Mutating a minibinder against YkuV

The target was the bacterial thiol-disulfide oxidoreductase YkuV.

Target sequence: MPMRVGTSFPGLEGATQWIGVETAPQLSIGQPILIHFWAVSCHICHETMSEVIRYRDMYVPQGLQLISVHMPRYEADTELQKVFEDIQTYGMTQTIAVDNMHKVAELYQNEFVPAYFLFDREGNLKFRAAGDKGLQNVGKKLEELFA

Starting binder sequence: ESERALMLRIFRIAKERYPDFSVSEETFRRFLEPKPMRFYLSVRLKRVREELLAANGEVSEAAFLALAAERIRRAAENRAASIENGEVSPRDDD

The predicted pose of the binder on its target:
């Protein structure tokens, strides 16, 4: 069943590898958390990436904690070099979790990319979205949290 | 036995074990058509085998089928709910 609004932040345990940090980051309760799932083979993920980057640039300086999680769709997506190529192509300077065994995705009960999980300052799920239209609604919720 | 046939057999076991499991076999067969869902389920079956090996030192067929049925049920329910909510894009076809 999809994660319900109000669910506590389940963490990021089980990632295959971290990029941008040496170990799993310690996220702070008191600031919002955005978990962004993508895959290198995902056309919609790429089409929406510039808007994810714009939200990063706008809200991370205000305290948003952004983690992008690579959730492979195919065996070929598990090649780490492909993840590095996306990071470089789109300027993904945020913290990256590589989730080749879908352990992080399962904590979120997530079956699709792109997907977005926005947690409020109390660490509870405020909003969940997926697909090509979901990111606009995430933007509206971010405006509310940082208003 | 092909992996698709194994997944269907596990799905049928899940239907027998979990009376409130609402995903139909026809719907599940459609879930197996896109390569991403087959890969997602393949990863889950691999994890079931690894968990049982770690816990028991072996992977018995009965234990595998029981745990795999629970995992496939959960994955199918999550995908069905995501589709119902309009979260699946039919155009993501790289």
């Amino acid at each position: 069943m999809p994660m319900r609004v109000g669910t506590s932040f389940p963490g990021l345990e089980g990632a295959t590898q971290w990029i941008g940090v040496e170990t799993a980051p310690q996220l702070s309760i008191g600031q919002p958390i955005l978990i962004h799932f993508w895959a290198v083979s995902c056309h919609i993920c790429h089409e929406t990436m510039s808007e994810v980057i714009r939200y990063r640039d706008m809200y991370v300086p205000q305290g948003l904690q952004l983690i992008s999680v690579h959730m492979p769709r195919y065996e070929a997506d598990t090649e780490l070099q492909k993840v590095f190529e996306d990071i470089q192509t789109y300027g993904m300077t945020q913290t990256i979790a590589v989730d080749n065994m879908h352990k992080v995705a399962e904590l979120y009960q997530n079956e699709f990319v792109p997907a977005y999980f926005l947690f409020d300052r109390e660490g509870n799920l405020k909003f969940r979205a997926a697909g090509d239209k979901g990111l606009q609604n995430v933007g509206k919720k971010l405006e509310e949290l940082f208003a | 036995e092909s992996e698709r046939a194994l997944m269907l057999r596990i799905f049928r076991i899940a239907k027998e074990r979990y009376p409130d499991f609402s995903v139909s076999e026809e719907t599940f067969r459609r879930f197996l058509e896109p390569k991403p869902m087959r890969f997602y389920l393949s990863v889950r079956l691999k994890r079931v085998r690894e968990e049982l090996l770690a816990a028991n030192g072996e992977v018995s067929e009965a234990a595998f089928l029981a745990l795999a049925a629970e995992r496939i049920r959960r994955a199918a329910e999550n995908r069905a709910a995501s589709i119902e909510n309009g979260e699946v894009s039919p155009r993501d076809d790289d």

Nothing here was measured; every structure and outcome is a prediction.

The first mutant changed the binder's Phe39, Arg44 and Arg47 to Leu and Ala75 to Ser, and its predicted effect on binding was highly unfavorable. Phe39 had lain against target residues Pro72 to Glu75 and His102, while Arg44 and Arg47 had formed salt bridges with target Glu111 and Glu106. Leucine cannot pair with an acid, but the mutant could not be placed reliably, so the cause remained uncertain.

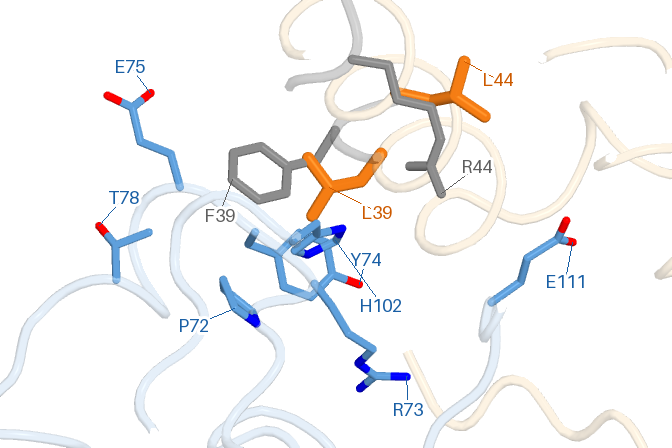
Phe39 to Leu and Arg44 to Leu, with old side chains gray, new ones orange, and target residues including Tyr74 and Glu111 blue. Only one of the repeated predictions is pictured each time, with dashes for its possible hydrogen bonds; the text goes by what most predictions agree on, which may be fewer bonds.

For Phe39 to Trp with Arg44 to Asp, the predicted result was a loss of binding relative to the parent sequence, still the starting design. The larger ring kept target Arg73, Tyr74 and Glu75 but lost Pro72 and His102. Asp44 gave up the bridge to target Glu111, whose negative charge it shared. Either mutation could have been responsible.

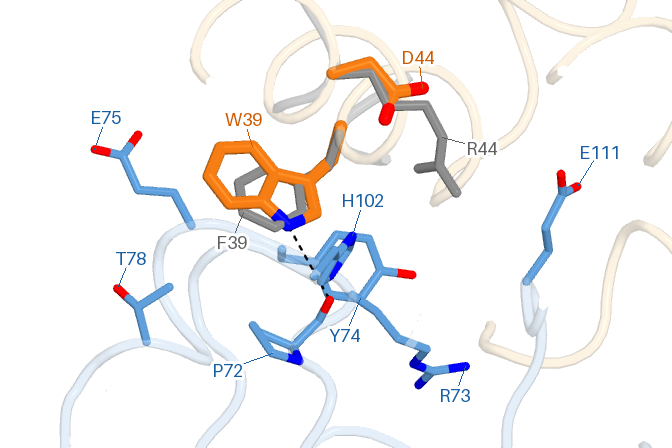
Phe39 to Trp and Arg44 to Asp beside target Pro72, His102 and Glu111.

Phe39 to Val with Val43 to Gln probably impaired binding, according to the prediction. The small Val39 reached only target Arg73 and Tyr74, and Gln43 kept target His102 but lost Met101. The binder shifted, and its Arg47 parted from target Glu106, suggesting that nonpolar bulk helped seat the third helix.

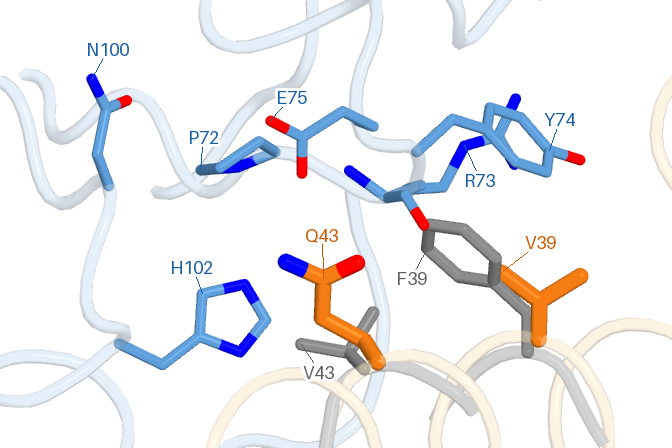
Phe39 to Val and Val43 to Gln near target Tyr74 and His102, with the old binder overlaid on the new pose.

With Met37 to Phe and Ser82 to Val, binding was expected to increase greatly. Neither old residue had touched the target consistently. Phe37 now met target Glu111, and Val82, on the fourth helix, nestled against target Pro2 and Phe112, plausibly covering nonpolar surface that suited serine poorly. This mutant became the parent sequence.

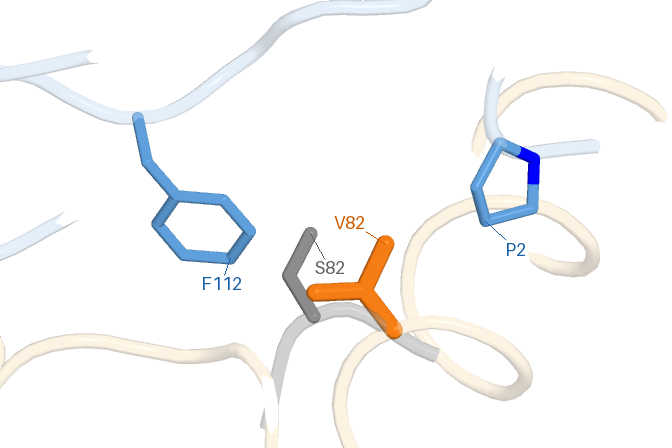
Ser82 to Val beside target Pro2 and Phe112.

All told, the mutant with Glu87 to Leu and Val88 to Tyr was predicted to bind more strongly. In the binder's tail, Leu87 traded a salt bridge with target Arg128 for nonpolar contact with Pro2, and the larger Tyr88 reached beyond target Phe112 to Ala130 and Gly131. Binder Ser89 also gained backbone hydrogen bonds to target Ala130 and Asp132, suggesting a better seated tail. Both mutations were carried forward.

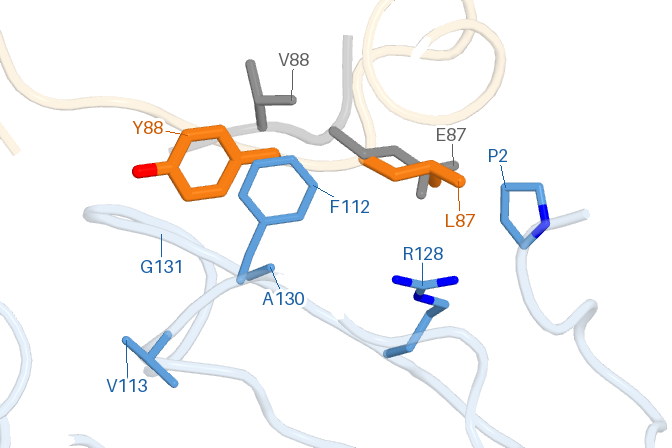
Glu87 to Leu and Val88 to Tyr among target Pro2, Phe112, Arg128 and Ala130.

Ala62 to Glu with Asn85 to Glu had essentially no effect on predicted binding. Position 62 stayed out of the interface. Glu85 gained a salt bridge to target Arg4, while binder Phe37 lost target Glu111. Exposed charge pairs often add little because water competes for them. Neither mutation was kept.

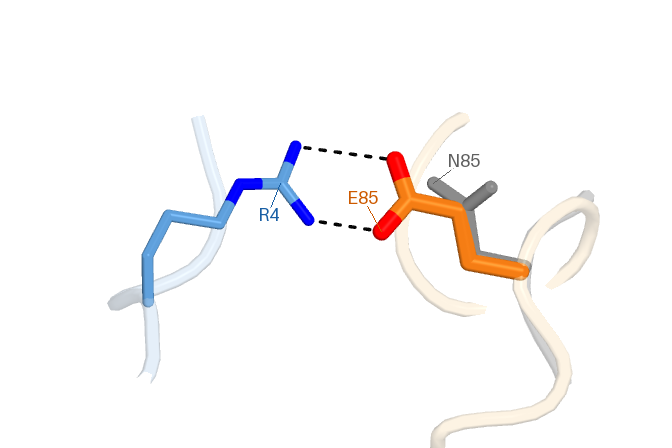
Asn85 to Glu beside target Arg4.

Combining Lys35 to Trp, Phe37 to Arg, Pro90 to Arg and Asp94 to Glu gave a large loss in predicted binding. Trp35 and Glu94 preserved the contacts with target Tyr74 and Arg73, but Arg37 lost target Glu111 and Arg90 only grazed the surface. Binder Phe39 and Arg47 both let go of target His102, so the damage may have been partly indirect.

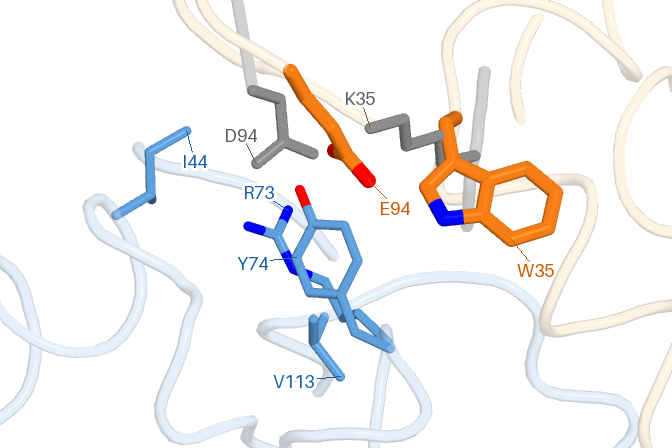
Asp94 to Glu and Lys35 to Trp near target Arg73 and Tyr74.

Arg47 to Asn with Ala81 to Phe probably weakened binding, as modelled. Arg47 had hydrogen bonded to the target backbone at Met101 and His102, leaned on Met101 and Lys103, and paired with Glu106. The short, neutral asparagine kept only the Met101 bond. Phe81 touched target Met1 and Pro2 as alanine had, making the lost arginine the likelier cause.

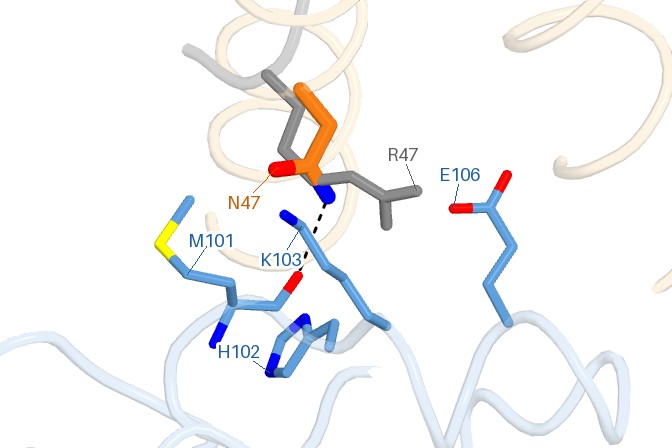
Arg47 to Asn beside target Met101, His102, Lys103 and Glu106.

With Phe39 to Ile, Lys46 to Gln, Asn78 to Arg and Ser89 to Asp, binding was expected to fall sharply. The old residues had engaged, respectively, the target's Pro72 loop, Met101, Met1 and Gln109, and the stretch from Ala130 to Lys133. No trustworthy arrangement of the complex emerged, so there were no new contacts to explain the loss.

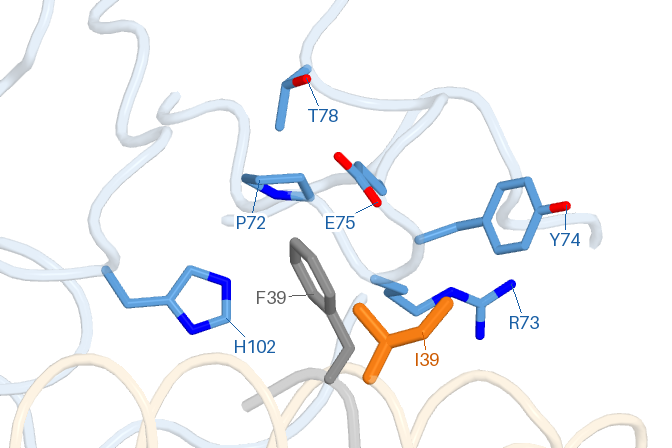
Phe39 to Ile near target Pro72, Tyr74 and His102.

Overall, the mutant with Val43 to Asn and Ser89 to Leu was predicted to bind more weakly. Asn43 added hydrogen bonds to target Asn100 and His102, which may not have repaid the cost of removing an amide from water. Leu89 rested on target Phe112 and lost the backbone bonds to Ala130 and Asp132, perhaps loosening the tail.

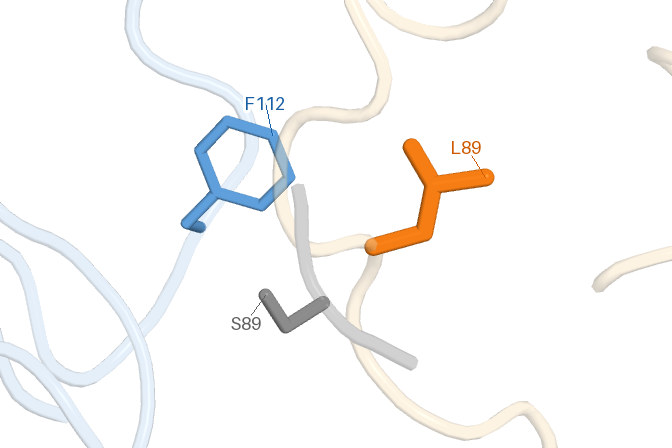
Ser89 to Leu beside target Phe112, with the old binder overlaid on the new pose.

Val43 to Gln with Arg91 to Ser was unfavorable for predicted binding. Gln43 bonded to the backbone of target Asn100 but again lost Met101. Arg91 had lain against target Ile44 and bridged to Glu47 and Asp132; serine, lacking both the reach and the charge, held none of them.

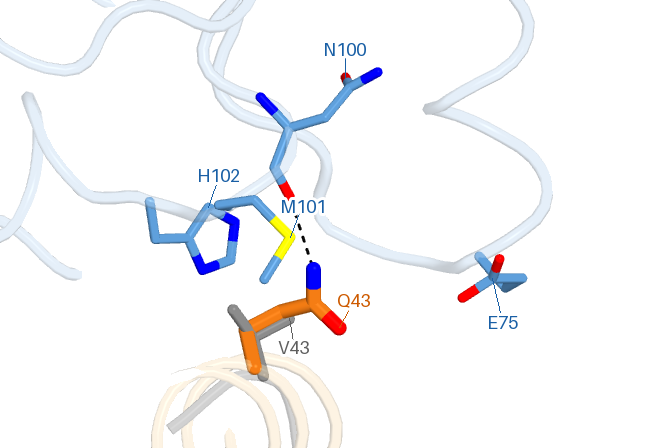
Val43 to Gln near target Asn100, Met101 and His102.

For Phe37 to Glu with Arg91 to Leu, the computed result was a large loss of binding. Neither new residue held the target, and the binder shifted. Glu37 may have been repelled by target Glu111, which the ring had touched, and Leu91 could not pair with the acidic target residues Glu47 and Asp132.

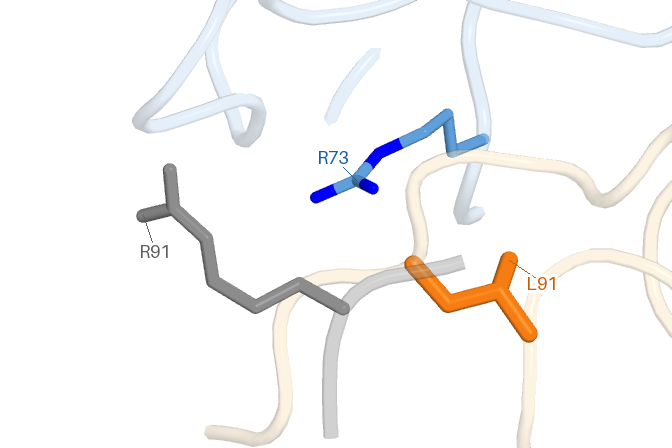
Arg91 to Leu and target Arg73, with the old binder overlaid on the new pose.

Together, Met7 to Gln, Val43 to Leu, Asn85 to Glu and Ser89 to Asp probably improved binding, by prediction. Position 7 remained outside the interface. Leu43 kept target Met101 and His102 under a larger nonpolar side chain, and Glu85 met target Pro2 and paired with Arg4. Asp89 lost the bond to target Ala130 but bonded to the Asp132 backbone and reached Ile44. No single mutation could be credited, and all four entered the parent sequence.

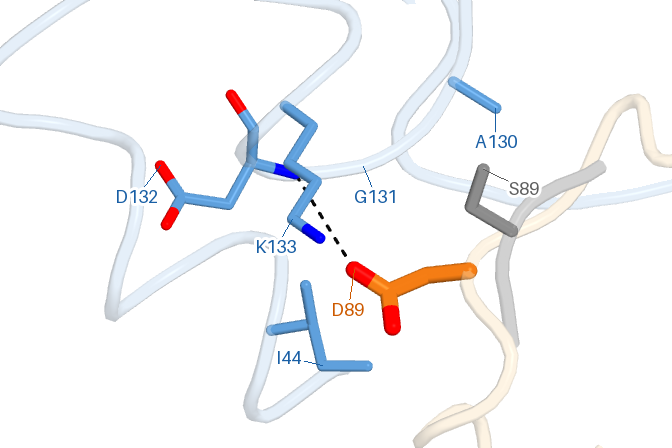
Ser89 to Asp among target Ile44, Gly131 and Asp132.

With Ile83 to Leu and Leu87 to Glu, binding was expected to drop far below that of the new parent sequence. Leu83 only brushed target Phe112, where isoleucine had rested, and Glu87 lost target Pro2 without restoring the original bridge to Arg128. This patch appeared to favor closely fitted nonpolar side chains.

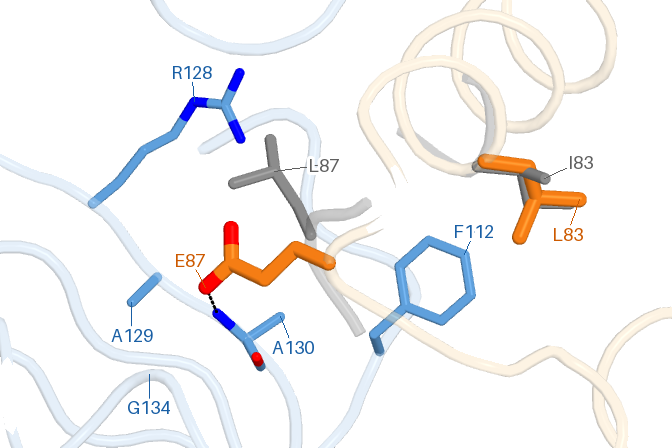
Leu87 to Glu and Ile83 to Leu near target Phe112 and Arg128, with the old binder overlaid on the new pose.

Taken as a whole, the mutant with Pro36 to Gly, Leu43 to Arg, Glu85 to Asp and Arg91 to Asp was predicted to bind far more weakly. Gly36 largely withdrew from target Arg73 and Tyr74. Arg43 gained a bridge to target Glu75 and Asp85 kept one to target Arg4, but Asp91 lost target Ile44 and Glu47. Reversing the charge at 91 and putting a charge in the nonpolar site at 43 were both plausible costs.

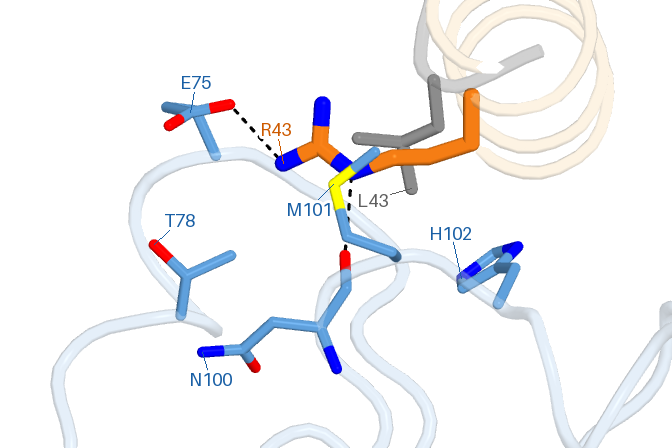
Leu43 to Arg beside target Glu75, Met101 and His102.

Pro34 to Asn with Pro36 to Gly had little or no effect on predicted binding and was not kept. Position 34 made no lasting contact either way. Gly36 again lost most of proline's contact with target Arg73 and Tyr74, suggesting that this contact mattered little.

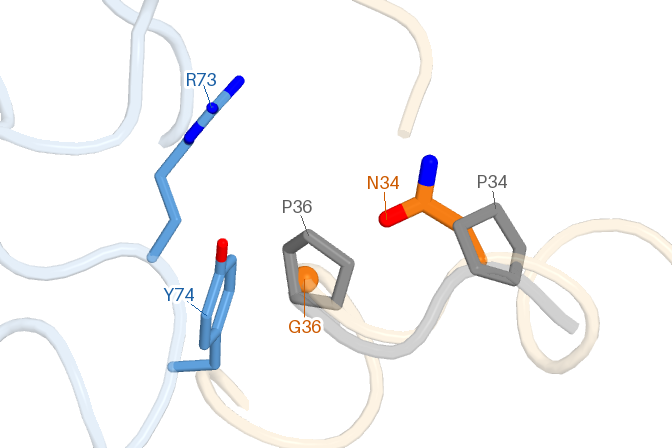
Pro36 to Gly and Pro34 to Asn with target Arg73 and Tyr74.

The best design, predicted to bind far better than the start, carried Met7 to Gln, Met37 to Phe, Val43 to Leu, Ser82 to Val, Asn85 to Glu, Glu87 to Leu, Val88 to Tyr and Ser89 to Asp.

Final binder sequence: ESERALQLRIFRIAKERYPDFSVSEETFRRFLEPKPFRFYLSLRLKRVREELLAANGEVSEAAFLALAAERIRRAAENRAAVIEEGLYDPRDDD

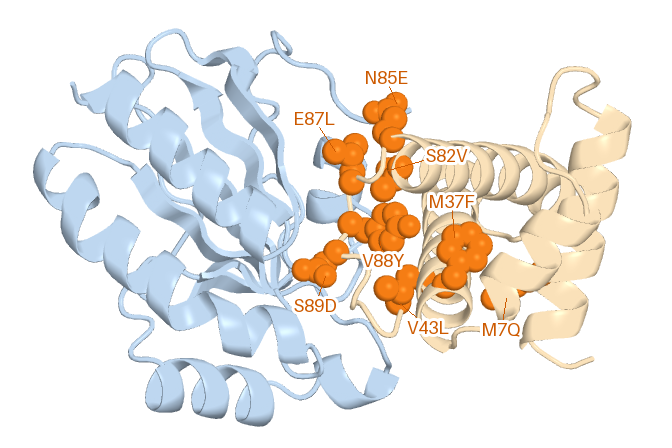
The final complex, with the target pale blue, the binder pale orange and the mutated side chains as orange spheres.

Because mutations always came in groups, the preference at each position is an inference. On the binder's third helix, the predictions favored Phe39 against the target's Pro72 to Glu75 loop, an aliphatic residue at 43 against target Met101 and His102, and Arg47 reaching target Glu106. Further along, they favored nonpolar or aromatic side chains at binder positions 82, 83, 87 and 88 over target Pro2 and Phe112, a small polar residue at 89 beside target Asp132, and Arg91 facing target Glu47.

The predictions disfavored mutants that replaced the binder's Phe39, Arg44, Arg47 or Arg91, put a charge at 37, or made 43 polar, even when a new hydrogen bond or salt bridge appeared in exchange.